# Reading a binder's interface against a flavin-dependent oxidoreductase

The target is an LLM class flavin-dependent oxidoreductase from *Streptomyces*, possibly one domain of it. The binder is a 67-residue miniprotein. Structures and outcomes alike are computed, not measured: each comparison reflects how favorably a structure prediction model rates the variant's interface.

Target sequence: MPWRGRGARMEEILDVLDHVWSGSSAEYKGALWTIPSAHIETLPVQRPRPPVLLGGFTPATLERIGRRADGWAGVGLPVPQLAYVISQIREIAEAAGRDPDALRTVVRVNPVVNAEAAPSDAVPHRGTVVQVSDYLLAAHAAGADEVLIDLQQTARNAEELTDLAHRFHEQLSKG

Starting binder: DFEAVVREFDRLASLLRDRFGIPVRIEILVSFPFDAEGRVKRPRLVAELFISDGGIVLLARPPDDDD

This is the structural model for those sequences.
């Protein structure tokens, strides 16, 4: 959308989620969307609500994370860039009167996992279990509280998924 | 339980996609959280609901935490 409404749209999506999770039957009416008055009895299973992370690293996104999100949905960026983004979010949260330690960073990677080593600049998008694990440990040292691995580019079934998860756990435990 | 959280994400995804035209998808991933001492915890399946092409990401974990 070439429109100057992307930040307002993001804010309204977050407001819609807040309304849905409030359990309120009152009408929600925003600039973009209306949820008619209805009896909503469903409260979220995760209390008080599912953690809300924001993705991206534009200045507007970092401001929104520090002001109102539960954390950052990070991706497989170079580790110095991860550290920089995390530090910026923490400064923004502190300036907004929030405890920066209350925000979480969750870094997700989607590797193609092979037995043969990849060039260092392909990691963590490609690599061995050791290479990808080393990246994830460095991401944790940079401030990631949790790392997520999407193994669907490598594992073809539940057995392979379980095996890879155990192999990653073994390597991550050595660090 | 984790299935209850995934069903909640399915309902929310349907609302956002079908009634508001907001792009959403759900993915299942392997999570490795770190404890306060910096030690990695046992791997667990988690769900992520990606809203607006990943601009908003909801995270669902199984209710049983092994820390």
């Amino acid at each position: 959308m070439p429109w100057r409404g992307r930040g307002a749209r993001m804010e309204e999506i977050l407001d819609v989620l807040d309304h849905v999770w409030s359990g309120s039957s009152a009408e929600y009416k925003g600039a973009l969307w209306t949820i008619p008055s209805a009896h909503i009895e469903t409260l979220p299973v995760q209390r008080p609500r599912p953690p809300v992370l924001l993705g991206g690293f534009t200045p507007a996104t970092l401001e929104r994370i520090g002001r109102r999100a539960d954390g950052w949905a990070g991706v497989g960026l170079p580790v110095p860039q991860l550290a920089y983004v995390i530090s910026q979010i923490r400064e923004i949260a502190e300036a907004a009167g929030r405890d920066p330690d209350a925000l979480r960073t969750v870094v997700r990677v989607n590797p193609v996992v092979n037995a043969e080593a990849a060039p260092s600049d392909a990691v963590p998008h490609r690599g061995t279990v050791v290479q990808v694990s080393d990246y994830l440990l460095a991401a944790h040292a940079a401030g990631a509280d949790e790392v997520l691995i999407d193994l669907q580019q490598t594992a073809r079934n539940a057995e392979e998924l379980t095996d890879l998860a155990h192999r990653f756990h073994e390597q991550l435990s050595k660090g | 339980d984790f299935e209850a959280v995934v069903r909640e994400f399915d309902r929310l995804a349907s609302l956002l996609r079908d009634r508001f035209g907001i792009p959403v998808r759900i993915e299942i991933l392997v999570s490795f959280p770190f404890d306060a001492e910096g030690r990695v915890k046992r791997p667990r399946l988690v769900a992520e609901l990606f809203i607006s092409d990943g601009g908003i990401v909801l995270l669902a974990r199984p209710p049983d935490d092994d820390d």

In the starting model, the binder's helix 1 lies against target residues such as I13, L17 and W21, with F20 reaching W33 and I35. Strand 1 pairs with the target strand holding V147 and I149, and F32 sits among V147, I149, A165, F168, H169 and L172. Strand 3 runs beside target residues P51 to G55. Charges gather nearby: binder E48 pairs with target R108, and binder R61 with target E146.

Each step changes the running best, which at first is this starting design. A variant replaces it only if it is predicted to bind better.

## Helix 1 and the strand 2 edge

Step 1 is L16->F/E48->D. Probably, this pair leaves the binder binding the target more tightly, so both changes carry forward. On helix 1, L16 made only slight contact with target L17; F16 reaches I13, V16 and L17. On strand 2, D48 gives up the salt bridge to R108 and most of the contact with L148. The larger aromatic surface at 16 may outweigh that loss, but the two changes were not separated.

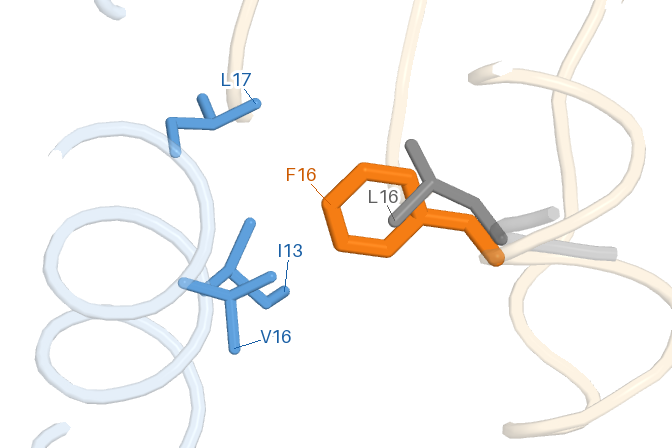
L16->F on helix 1, old side chain gray and new one orange, with target residues I13, V16 and L17 in blue. Dashes in these pictures mark polar contacts in a single prediction; only those that persist from model to model count as bonds in the text.

Step 2 is R19->M/A60->Q. This variant vs. the running best, in predicted binding: about a tie, so the running best stays. Late in helix 1, R19 rests against target P36, while M19 shifts to H39. On strand 3, residue 60 only grazes Q46 either way. One modest contact replaces another, in keeping with the result.

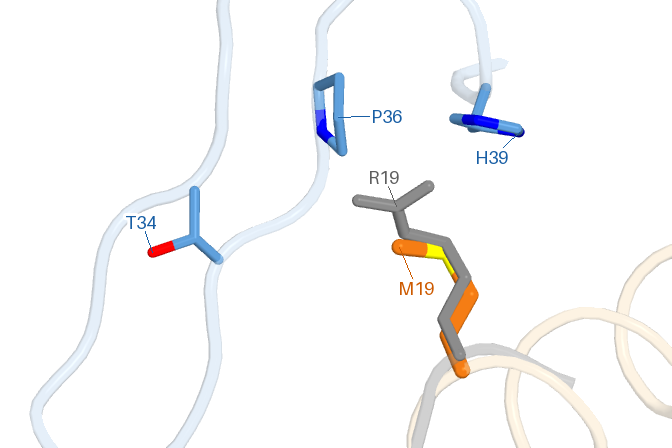
R19->M on helix 1, with target residues T34, P36 and H39.

## Strand 1 and the pocket around F32

Step 3 is L15->F/F32->I/V40->P. Within the binder, these changes are predicted to leave its affinity for the target about the same, and they are not kept. F15 still meets I35, and P40 still meets H169, L172 and S173. I32 keeps its backbone pairing with V147 but touches only H169 and L172 with its side chain. The contacts don't show what offsets that loss.

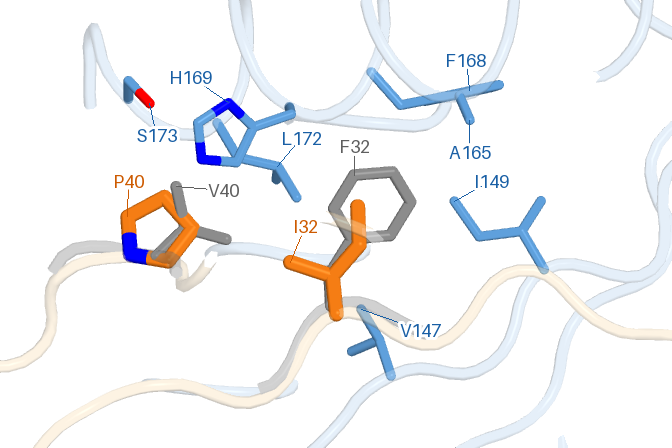
F32->I and V40->P, with target residues V147, I149, A165, F168, H169, L172 and S173.

Step 4 is F32->A/L59->I. Probably, this pair leaves the binder binding the target far less tightly, and it is dropped. A32 keeps the backbone pairing with V147 but loses every side-chain contact in the pocket. On strand 3, I59 keeps L53 but loses P51, R104 and its backbone hydrogen bonds to Q46 and P51. Alanine is probably too small to fill the pocket, though L59->I may share the blame.

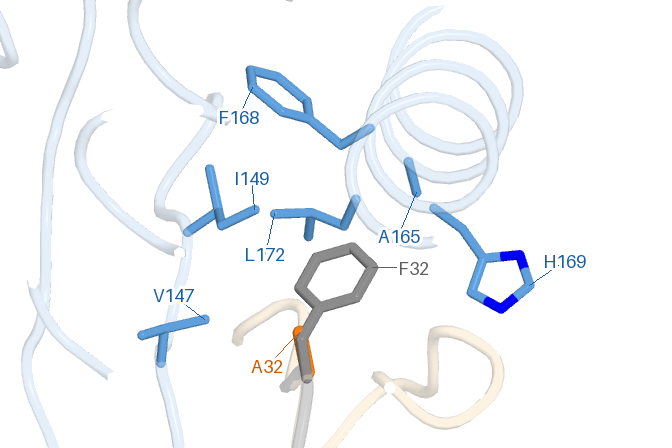
F32->A on strand 1, with target residues V147, I149, A165, F168, H169 and L172.

## The start of helix 1

Step 5 is E8->H/R25->E/F50->Y. This variant vs. the running best, in predicted binding: about a tie, and nothing carries forward. E8 hydrogen-bonds to target W21 and the backbone of V45. H8 keeps the W21 bond and turns to the backbone of T42 and L43. E25 removes a like charge near R108 without forming a contact of its own, and Y50 trades packing against R108 for a hydrogen bond to it.

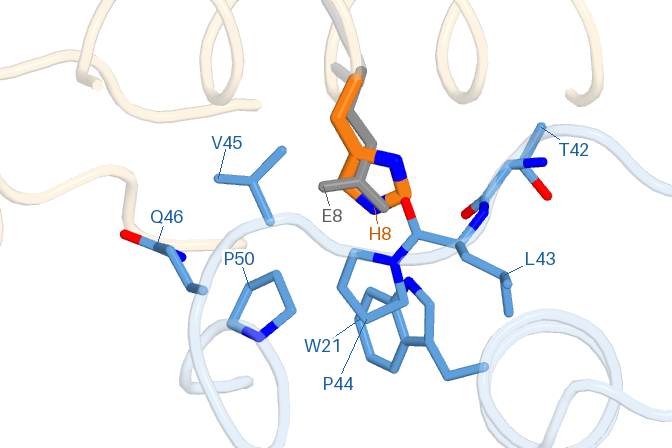
E8->H on helix 1, with target residues W21, T42, L43, P44, V45, Q46 and P50.

Step 6 is D1->F/E8->I. Within the binder, this pair is predicted to decrease its affinity for the target, so the running best stands. F1 finds no lasting partner. I8 touches P44 and Q46 but makes neither of E8's hydrogen bonds. Nearby, R11 gives up its salt bridge with target E41 for a hydrogen bond to the backbone of T42. Both changes put a hydrophobic side chain where an acid stood, which may be the cost; which one matters more is unclear.

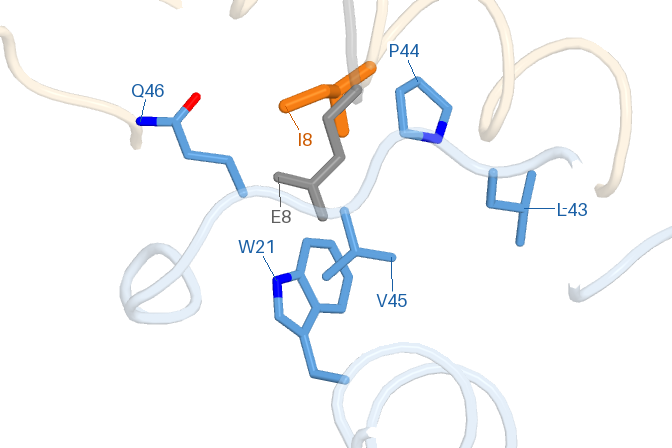
E8->I on helix 1, with target residues W21, L43, P44, V45 and Q46.

## The hydrophobic seam between helix 1 and strand 3

Step 7 is V5->I/L12->Y/I56->L. Probably, these changes leave the binder binding the target about as tightly, and they are set aside. I5 keeps V5's contacts with V45 and Q46. Y12 stays against W21 and adds a hydrogen bond to it. On strand 3, L56 lets go of I13 but meets L17 and V52, while keeping M10, L14 and L54. Hydrophobic character is largely preserved, which may be why little changes.

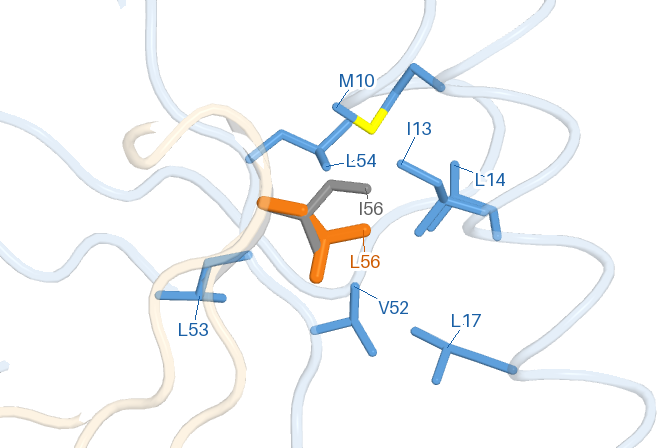
I56->L on strand 3, with target residues M10, I13, L14, L17, V52, L53 and L54.

## The charged corner at R61

Step 8 is K41->N/R61->M. This variant vs. the running best, in predicted binding: advantage to the running best, which stays. Residue 41 has only a slight contact with H169 before and after. R61, in the loop after strand 3, has a salt bridge with E146 despite sitting near the like charge of R104. M61 rests on P51 instead. Losing the charge that pairs with E146 is a likely reason, though K41->N came along with it.

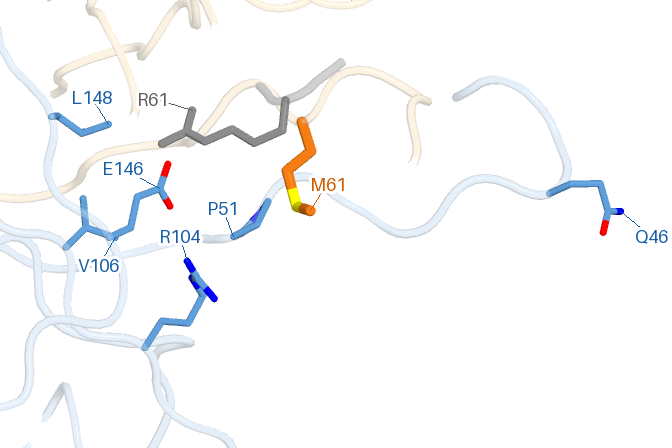
R61->M, with target residues Q46, P51, R104, V106, E146 and L148.

## From helix 1 across to strand 1

Step 9 is E8->D/F20->L/L29->I. Within the binder, these changes are predicted to increase its affinity for the target, and all three carry forward, joining F16 and D48. D8 loses E8's hydrogen bonds and only brushes L43 and P44. L20 keeps W33 and I35 but leaves V16. On strand 1, I29 holds R108, L148 and D150 and adds I149. That added hydrophobic contact may help, but the three changes can't be told apart.

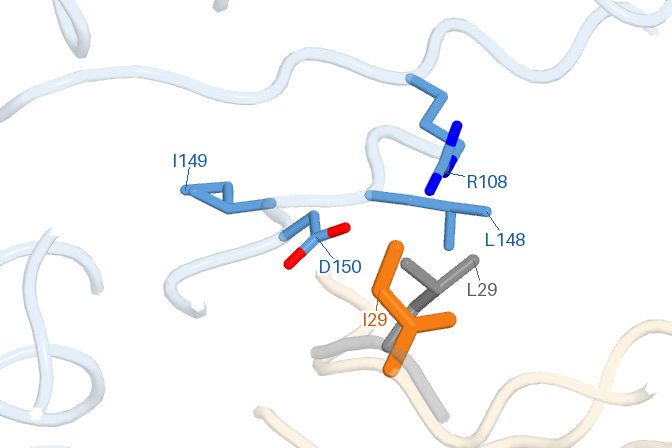
L29->I on strand 1, with target residues R108, L148, I149 and D150.

## The end of strand 3 and the loop at 34

Step 10 is R39->K/V40->P/L59->Q. Probably, this set leaves the binder binding the target less tightly, and the running best stays. Residue 39 has no lasting contact in either form, and P40 keeps V40's contacts with L172 and S173. L59 lies against P51, L53 and R104 and pairs with P51 through its backbone; Q59 keeps only L53. A polar side chain in a largely hydrophobic spot is the likeliest cause, not a proven one.

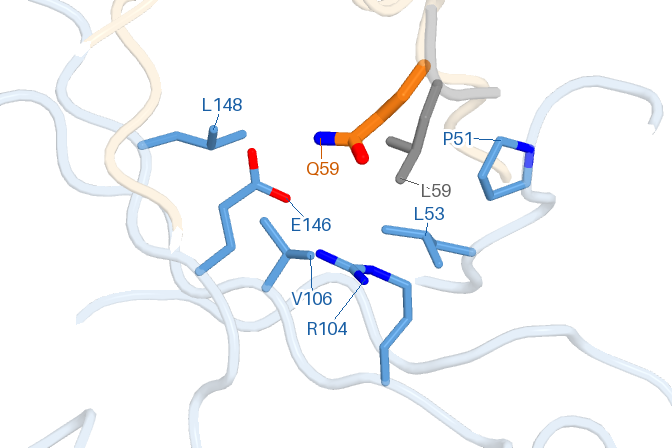
L59->Q on strand 3, with target residues P51, L53, R104, V106, E146 and L148.

Step 11 is S31->T/F34->L/R61->N. This variant vs. the running best, in predicted binding: a large advantage to the running best. T31 keeps the hydrogen bond to E146. In the loop after strand 1, F34 touches H140 and V147, and L34 keeps only H140. N61 loses the salt bridge with E146. The missing aromatic ring and the missing charge are both plausible causes, and this step can't divide the loss between them.

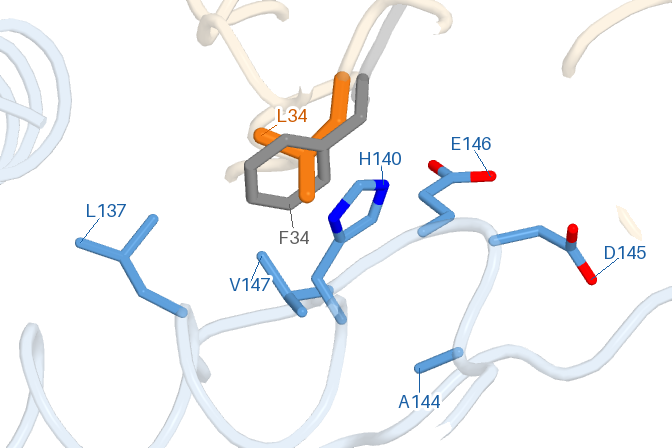
F34->L, with target residues L137, H140, A144, D145, E146 and V147.

Step 12 is I29->Q/F34->S/L59->K. Within the binder, these changes are predicted to decrease its affinity for the target by a large margin, so none is kept. Q29 swaps four contacts for a hydrogen bond to R108. S34 hydrogen-bonds to H140 and the backbone of D145, but loses V147. K59 forms a salt bridge with E146 and touches L53 and V106. These new polar bonds seem not to repay the hydrophobic surface lost across three positions.

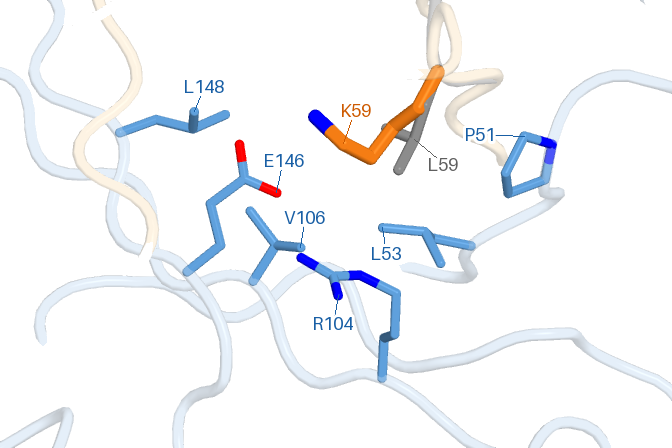
L59->K on strand 3, with target residues P51, L53, R104, V106, E146 and L148.

Step 13 is G55->S/L59->Q. Probably, this pair leaves the binder binding the target less tightly, and it is dropped. On strand 3, S55 keeps its backbone pairing with target G55 and gains contact with M10. Q59 keeps its backbone bond to P51 this time, yet its side chain again reaches only L53. The polar side chain at 59 is again the likelier cause.

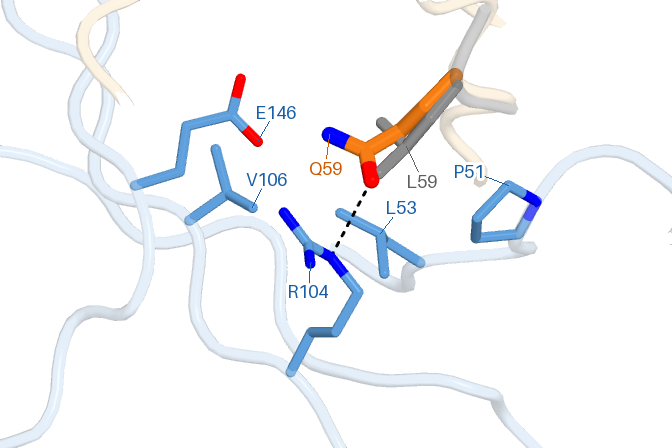
L59->Q, made alongside G55->S, with target residues P51, L53, R104, V106 and E146.

Step 14 is I56->V/A60->P. This variant vs. the running best, in predicted binding: about a tie, so nothing changes. The shorter V56 keeps L14 and L54 but no longer reaches M10 or I13. P60 adds only faint contact with Q46 and P51, and neighboring L59 loses its backbone bond to P51. The contacts alone would suggest some loss, and they don't explain why none is predicted.

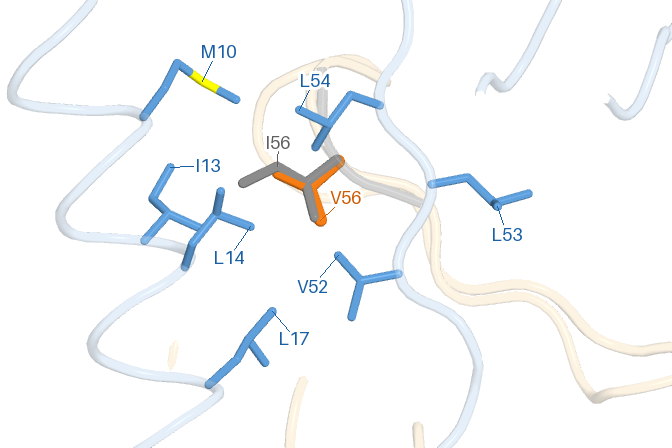
I56->V on strand 3, with target residues M10, I13, L14, L17, V52, L53 and L54.

Step 15 is L15->F/L59->Q. Within the binder, this pair is predicted to decrease its affinity for the target, and the running best stays. F15 keeps I35 and adds V16 and V20, though neighboring F16 gives up V16. Q59 holds P51 and L53 and gains a backbone bond to Q46, but loses R104. With so much contact kept, polarity at 59 is a better guess than lost contact.

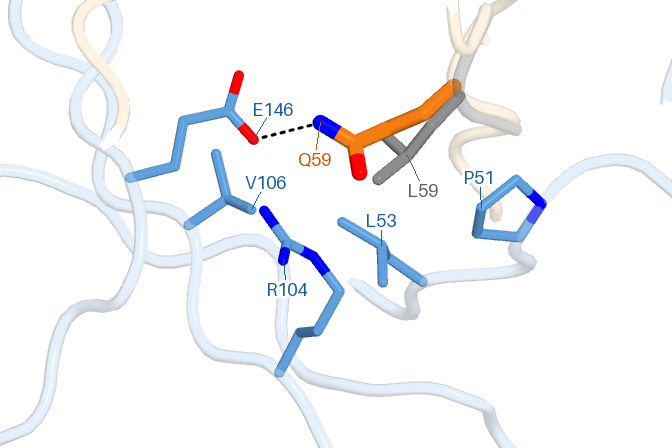
L59->Q, made alongside L15->F, with target residues P51, L53, R104, V106 and E146.

## The loop at 34 and strand 2

Step 16 is F34->I/F50->L. Probably, this pair leaves the binder binding the target far less tightly, and it is not kept. I34 still touches H140 and V147, while L50 nearly loses R108. Contacts alone don't account for so large a drop. Both changes remove an aromatic ring, which may matter, but they were not tested apart.

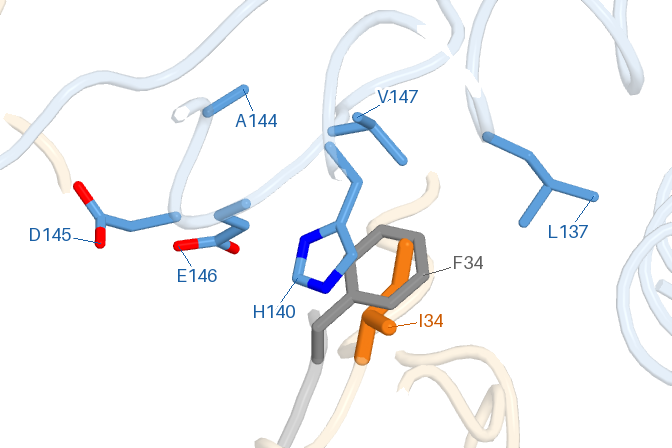
F34->I, with target residues L137, H140, A144, D145, E146 and V147.

## The best design and what this target wants

The overall best is the design from step 9, which differs from the start by E8->D, L16->F, F20->L, L29->I and E48->D. It is predicted to bind better than the starting design.

Best design: DFEAVVRDFDRLASLFRDRLGIPVRIEIIVSFPFDAEGRVKRPRLVADLFISDGGIVLLARPPDDDD

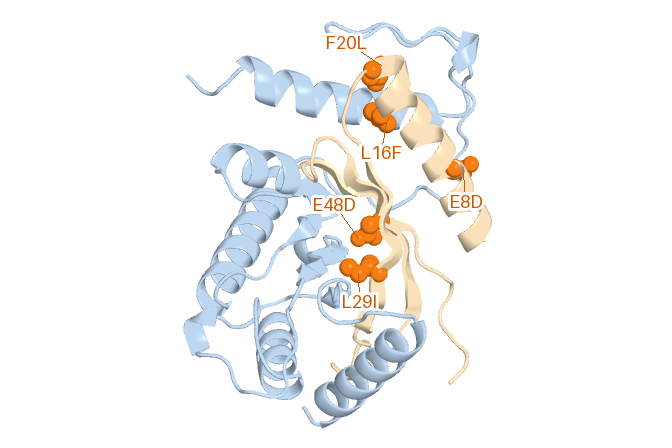
The whole final complex, target pale blue and binder pale orange, with the side chains that differ from the start as orange spheres.

The predictions favor a hydrophobic core with a few well-placed charges. Along helix 1, they favor hydrophobic side chains at 12, 15, 16 and 20, facing W21, I35, L17 and W33; phenylalanine at 16 arrived with a gain. Position 8 accepts acids or histidine, while isoleucine appeared only in a weaker variant.

On strand 1, position 29 suits a branched hydrophobic side chain. Position 32 wants bulk: isoleucine held even in company, while alanine came with a large loss. Phenylalanine is the safest choice at 34, since leucine, serine and isoleucine each came with a large loss, always alongside other changes. An aromatic also looks sensible at 50, where tyrosine was tolerated.

On strand 3, position 56 takes isoleucine, leucine or valine. Leucine is favored at 59: glutamine fell short in three different combinations, and lysine and isoleucine fared badly in company. Arginine is favored at 61, opposite E146, since neither methionine nor asparagine appeared in a variant that held its ground. Above all, avoid trading hydrophobic contact for new polar bonds at 29, 34 and 59 together, and avoid shrinking the side chain at 32 to alanine.